Student: The target is the bifunctional DNA-binding transcriptional repressor/NMN adenylyltransferase from Neisseriales, possibly just one domain of it.

Target sequence: MRKIAIVGPESSGKTTLAQDLAQRLACPWVAEYVREYFAARADASYDLQDIIEIARGQLAAEHAAPASTDLVCDTNGLVCKIWAEVRFGVCPPELATLWPAANYALHVLVRPDIPWEPDPLRENPTDRDWLFGLYATALDAAGVPWISVGGSRSERVDAVLAALQH

Starting minibinder: SKKEGEYKNMQYDFYQQLAEMYRDFKKKMKAGEGDKEEIFKEYREKEDAAFKEFAEKEKEFFAQ

In silico complex, binder last:
Amino acid sequence: MRKIAIVGPESSGKTTLAQDLAQRLACPWVAEYVREYFAARADASYDLQDIIEIARGQLAAEHAAPASTDLVCDTNGLVCKIWAEVRFGVCPPELATLWPAANYALHVLVRPDIPWEPDPLRENPTDRDWLFGLYATALDAAGVPWISVGGSRSERVDAVLAALQH
Amino acid sequence: SKKEGEYKNMQYDFYQQLAEMYRDFKKKMKAGEGDKEEIFKEYREKEDAAFKEFAEKEKEFFAQ
Repeated sequence: MRKIAIVGPESSGKTTLAQDLAQRLACPWVAEYVREYFAARADASYDLQDIIEIARGQLAAEHAAPASTDLVCDTNGLVCKIWAEVRFGVCPPELATLWPAANYALHVLVRPDIPWEPDPLRENPTDRDWLFGLYATALDAAGVPWISVGGSRSERVDAVLAALQH
Repeated sequence: SKKEGEYKNMQYDFYQQLAEMYRDFKKKMKAGEGDKEEIFKEYREKEDAAFKEFAEKEKEFFAQ
């Protein structure tokens, strides 16, 4: 069983990619626990402990999935790590352990948008370009297999499938 | 190593515990019996207790 994690900034199409990829691989996928976490709460305010609990629930949901097939994870502990660092300026040691990076066969980092022209030197990154860089830096530091994907839904799925064959 | 293998067994047992608690939580939520907020609160408390217990086991394991 291979776990494939889909990560990246908000509104980058992670959930769509996770669903499309799971369909192509004929395997289950794990939805974002954060949606359930806040849907059950009367108060939408949160602190660092909430992020830790979200990471815990995401990890638990992964382990509750069927073990006999591949698994596509719509987010994992890396998203929670980046979220904590951006929002609160820290990543507590407990939260760091909730991203067991080596347990995933591949991390797929989704671009929030794709440059239309061959002008990759746009020096003024948006918040999402900056966040994308944070993800890439963390993945490099962890030393795990990862790719970035962009373009259409089919192009993103095809890129992941090609990476899984290597 | 023996110690590496023992730790992996501790992790496996813990991950199975997490899986069981999560499946039970989802089953209760799907059944629709009772207050969903209370079902979720009970799950969060069980999860927190399990993580605290495992952290204590880890500390004892690596303190030797």

Tutor: Every structure and every effect on binding here comes from computation, not from measurement.

Student: What does A19G do in the binder's first helix?

Tutor: Predicted binding is improved, so G19 is kept. Alanine rests against target H63 and A64, while glycine only grazes them and A60. Losing the methyl group may let the helices settle together more comfortably, though the contacts alone don't explain the gain.

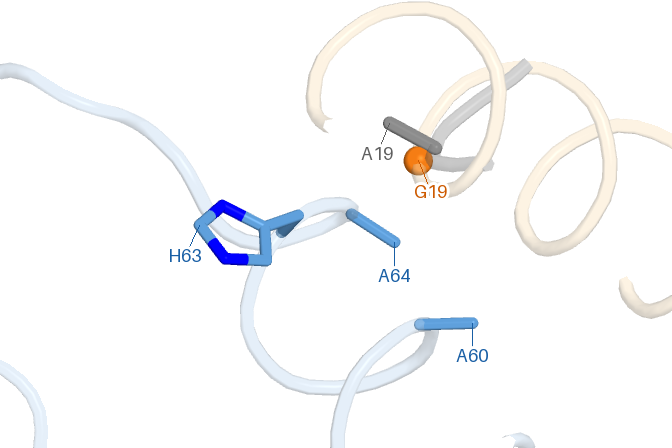
A19G near target A60, H63 and A64, with the old side chain gray, the new one orange and target residues blue, as in all close-ups. These views use one predicted model apiece and draw its polar contacts as dashes; some don't hold up in repeat predictions, and the text doesn't count them.

Student: And R23Y, a turn further along?

Tutor: Predicted binding is essentially unchanged, and R23 stays. The arginine lies against target A64 and hydrogen-bonds to its backbone, whereas tyrosine just brushes it. That hydrogen bond therefore seems dispensable.

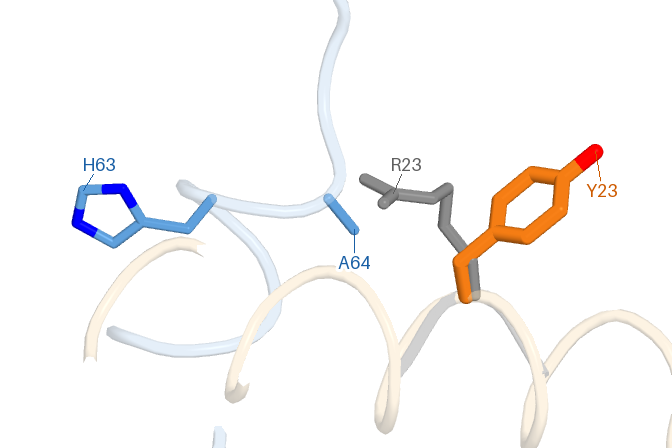
R23Y beside target H63 and A64.

Student: What about L18K, also in the first helix?

Tutor: This variant is predicted to bind far worse than the best design so far, so L18 stays. Leucine covers target A60, and with lysine the binder has no reliable placement. A charge probably suits that small nonpolar surface poorly, especially near the target's positive R56.

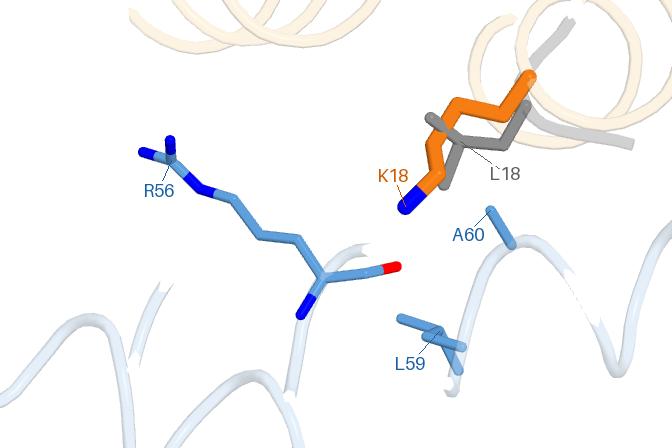
L18K overlaid on the earlier pose, with target R56, L59 and A60.

Student: How does K26T fare?

Tutor: Predicted binding is much weaker, and the change is dropped. Binder K26 forms a salt bridge with target E36, but threonine makes no lasting contact. It likely lacks both the reach and the charge needed there.

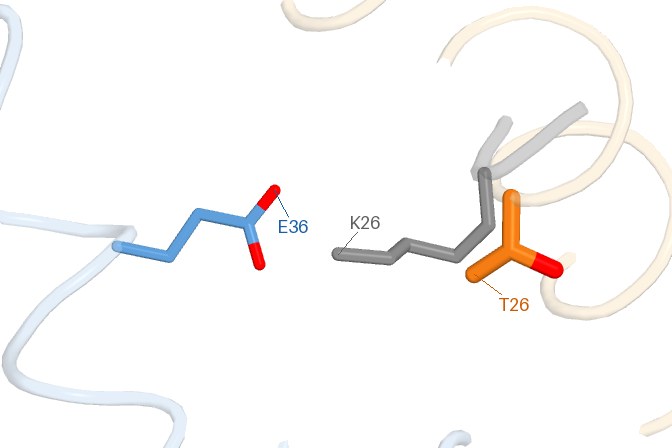
K26T with target E36.

Student: What happens with F51D in the second helix?

Tutor: It is computed to be strongly unfavorable, so F51 remains. The ring packs against target R56 and L98, and the aspartate variant has no dependable pose. Aspartate could in principle pair with arginine, but this spot appears to need a broad nonpolar surface.

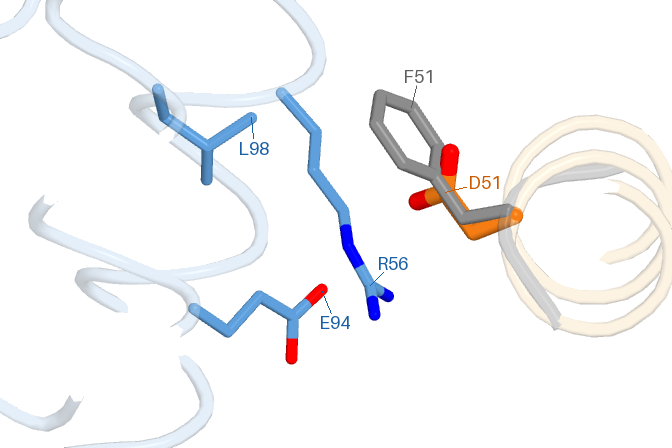
F51D overlaid on the earlier pose, with target R56, E94 and L98.

Student: And Y22H/R23Y/F40D/R44Q, across both helices?

Tutor: Predicted binding is sharply reduced, and none is kept. Binder Y22 sits on target Y33, A60, A61 and A64, F40 on Y33, Y37 and A40, and R44 leans on Y37 while pairing with E53. The variant's placement is uncertain. R23Y alone is neutral, which casts suspicion on the other changes without singling one out.

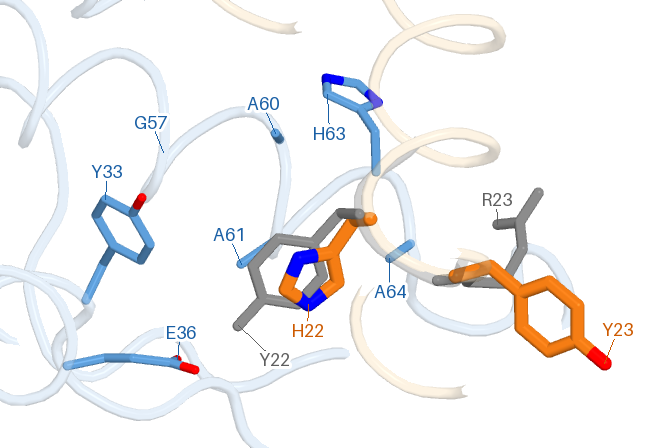
Y22H and R23Y overlaid on the earlier pose, with target Y33, E36, G57, A60, A61, H63 and A64.

Student: What about R23Q/F25M/F40V/E47D?

Tutor: The variant is predicted to bind far more weakly and is discarded. Besides altering R23, it removes the binder rings that meet target E36 and the Y33 patch. It also shortens E47, which lies along target R56 and hydrogen-bonds to the backbone of G57. Lost packing is plausible, but there is no trustworthy pose to check.

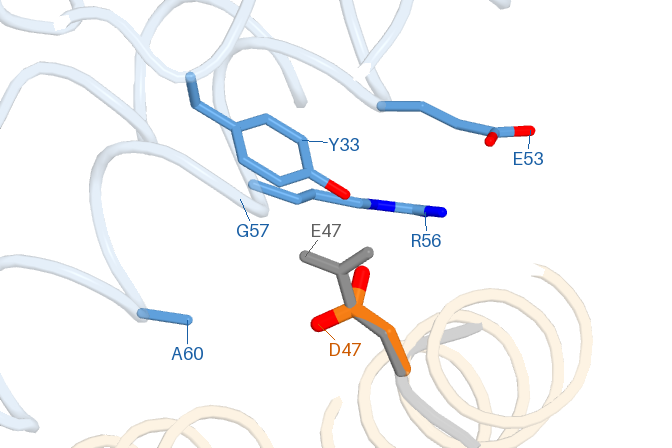
E47D overlaid on the earlier pose, with target Y33, E53, R56, G57 and A60.

Student: What does Y22G do by itself?

Tutor: Predicted binding is far weaker, so Y22 stays. Tyrosine spans target Y33 and the alanines at 60, 61 and 64, and with glycine no convincing complex forms. Such small target residues presumably leave room that a large binder side chain must fill. Glycine may also loosen the helix.

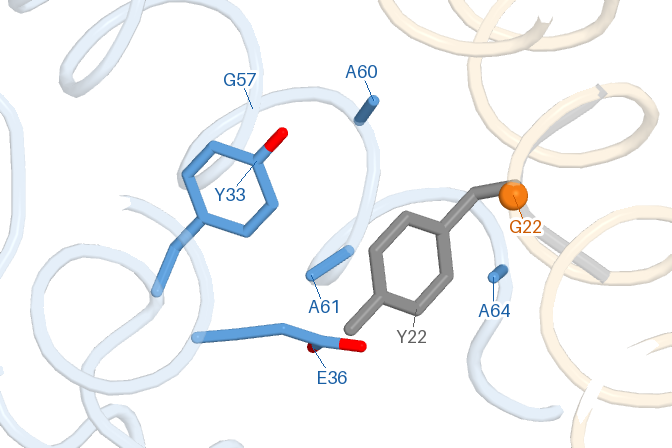
Y22G overlaid on the earlier pose, with target Y33, E36, G57, A60, A61 and A64.

Student: And F40Q alone?

Tutor: That is computed to be highly unfavorable, and F40 is retained. Phenylalanine nestles against target Y33, Y37 and A40, while glutamine leaves the docking uncertain. A flexible amide is probably a poor substitute for a flat ring beside those tyrosines.

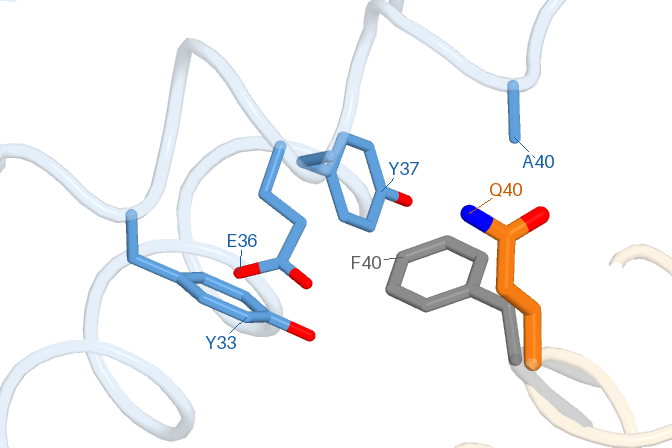
F40Q overlaid on the earlier pose, with target Y33, E36, Y37 and A40.

Student: How about K26R/F40V/R44S/E47F?

Tutor: Predicted binding is greatly reduced, so all are dropped. Arginine keeps the charge facing target E36, but valine removes the ring by Y33, serine cannot form the salt bridge to E53, and phenylalanine adds bulk by R56. No clear pose emerges, and the effects cannot be separated.

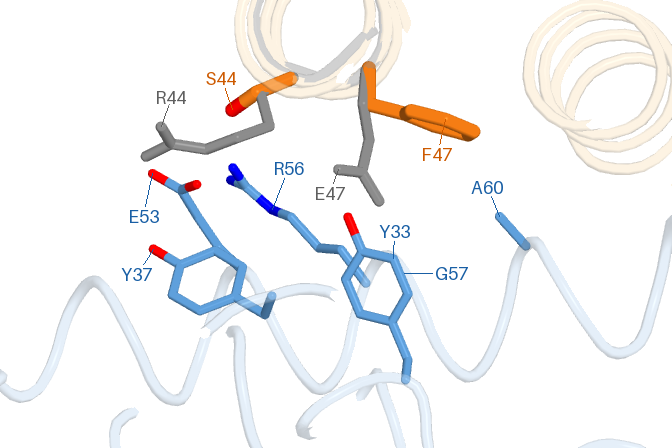
E47F and R44S overlaid on the earlier pose, with target Y33, Y37, E53, R56, G57 and A60.

Student: What does Y15E do in the first helix?

Tutor: The variant is predicted to bind more tightly, and E15 joins G19 in the best design so far. Glutamate lies against target H63 just as tyrosine does, so a ring seems unnecessary. An acid may suit the histidine, though no salt bridge appears. Binder E47 also loses its hydrogen bond to target G57, so the contacts leave the gain unexplained.

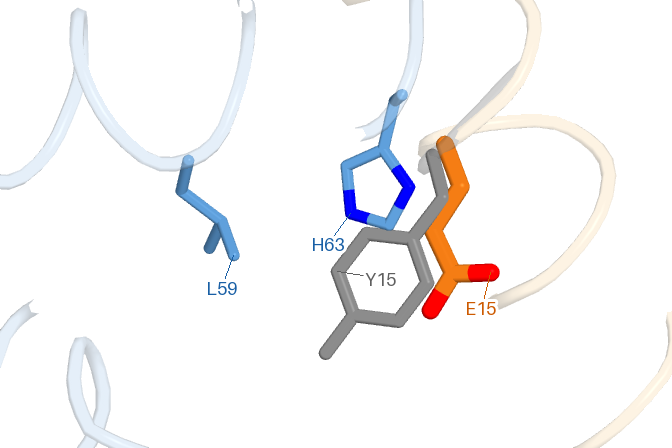
Y15E beside target L59 and H63.

Student: And L18F/G19P/E47H/F51W?

Tutor: This is predicted to bind much worse, and none carries forward. Larger rings replace the binder residues on target A60, R56 and L98, and proline enters the first helix near H63. Crowding or a kinked helix could be responsible, but the modelled placement is too doubtful to say.

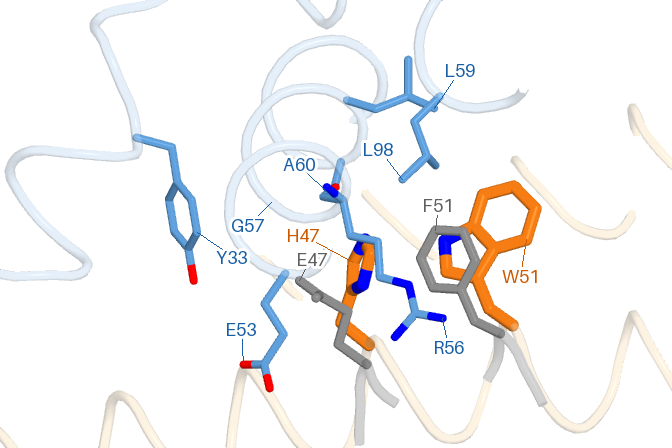
F51W and E47H overlaid on the earlier pose, with target Y33, E53, R56, G57, L59, A60 and L98.

Student: What about Y22I/R23A/Y43I/E47A?

Tutor: Predicted binding is much weaker, so the set is rejected. Binder Y22 and Y43 both touch target Y33, and the alanines trim the side chains that reach target A64 and R56. The variant finds no secure pose. Isoleucine may be unable to stand in for those rings, though no change is isolated.

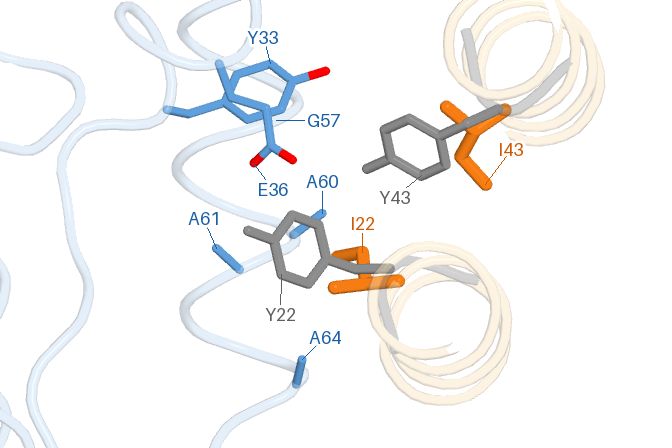
Y22I and Y43I overlaid on the earlier pose, with target Y33, E36, G57, A60, A61 and A64.

Student: How does F25Y/F40H/Y43F/E47L fare?

Tutor: It is predicted to bind better, and the whole set is carried forward. Where F25 only packs against target E36, Y25 hydrogen-bonds to it. H40 gives up the contact with target A40 but stays against Y37 and hydrogen-bonds to Y33. F43 still meets Y33, although binder Y22 no longer does, and L47 takes over the packing on R56.

Keeping rings while adding hydrogen bonds may be what helps, which would fit glutamine's poor showing at position 40. No single change can take the credit.

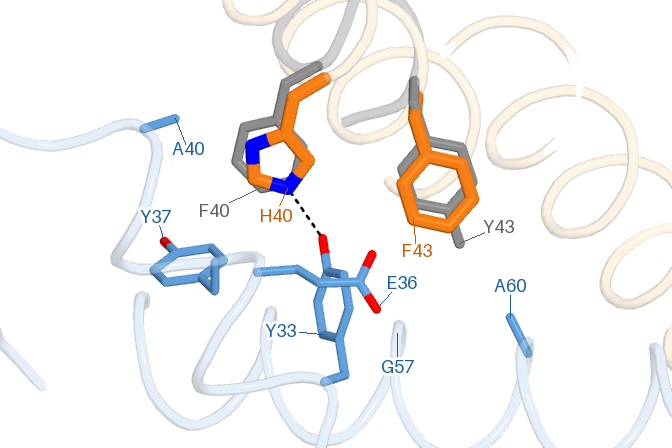
F40H and Y43F with target Y33, E36, Y37, A40, G57 and A60.

Student: What does L47H do on that background?

Tutor: Predicted binding is severely reduced, and L47 stays. Leucine lies along target R56, whereas histidine leaves the binder without a reliable position. Since both glutamate and leucine are accommodated, polarity alone is an unlikely cause. A rigid ring may fit this space badly.

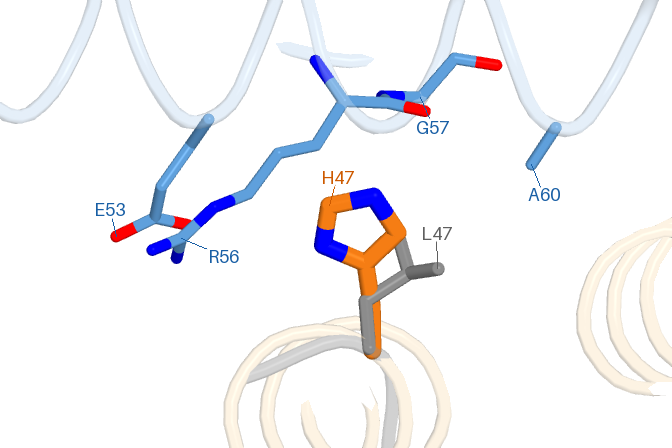
L47H overlaid on the earlier pose, with target E53, R56, G57 and A60.

Student: And E15S/R23M/H40K/L47Y?

Tutor: The combination is computed to be very unfavorable and is not kept. It alters the side chains touching target H63 and A64, swaps the ring by Y33 for a flexible, charged lysine, and puts a ring beside R56. The last two echo F40Q and L47H, but with no credible pose the cause remains open.

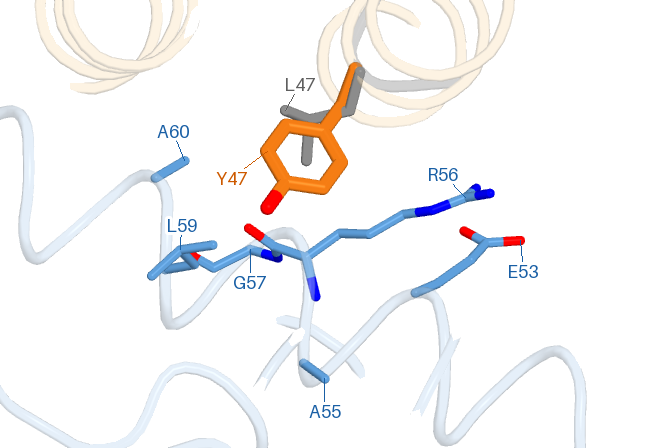
L47Y overlaid on the earlier pose, with target E53, A55, R56, G57, L59 and A60.

Student: Which design is best overall?

Tutor: The one carrying Y15E/A19G/F25Y/F40H/Y43F/E47L. It is predicted to bind far better than the start, and its interface is modelled with confidence.

Final sequence: SKKEGEYKNMQYDFEQQLGEMYRDYKKKMKAGEGDKEEIHKEFREKLDAAFKEFAEKEKEFFAQ

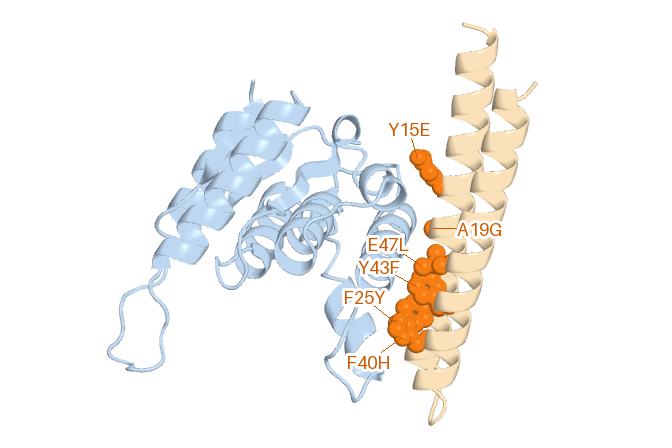
The whole final complex, with the target pale blue, the binder pale orange and side chains that differ from the start as orange spheres.

Student: So what does this target want from a binder?

Tutor: The predictions favor nonpolar and aromatic packing on its helices: binder L18 on target A60, Y22 over A60, A61 and A64, F51 against R56 and L98, and a ring at 40 beside Y33 and Y37. They also favor a long positive side chain at 26 facing target E36, plus glutamate at 15 and glycine at 19 near H63. Position 23 appears more forgiving.

Y25, H40, F43 and L47 are favored as a group. In the final model, binder Y22 and Y25 both hydrogen-bond to target E36. Binder R44 and D48 pair with target E53 and R56, though neither is varied alone.

The predictions argue against lysine at 18, aspartate at 51, stripping the ring from 22 or 40, threonine at 26, and histidine, perhaps any ring, at 47.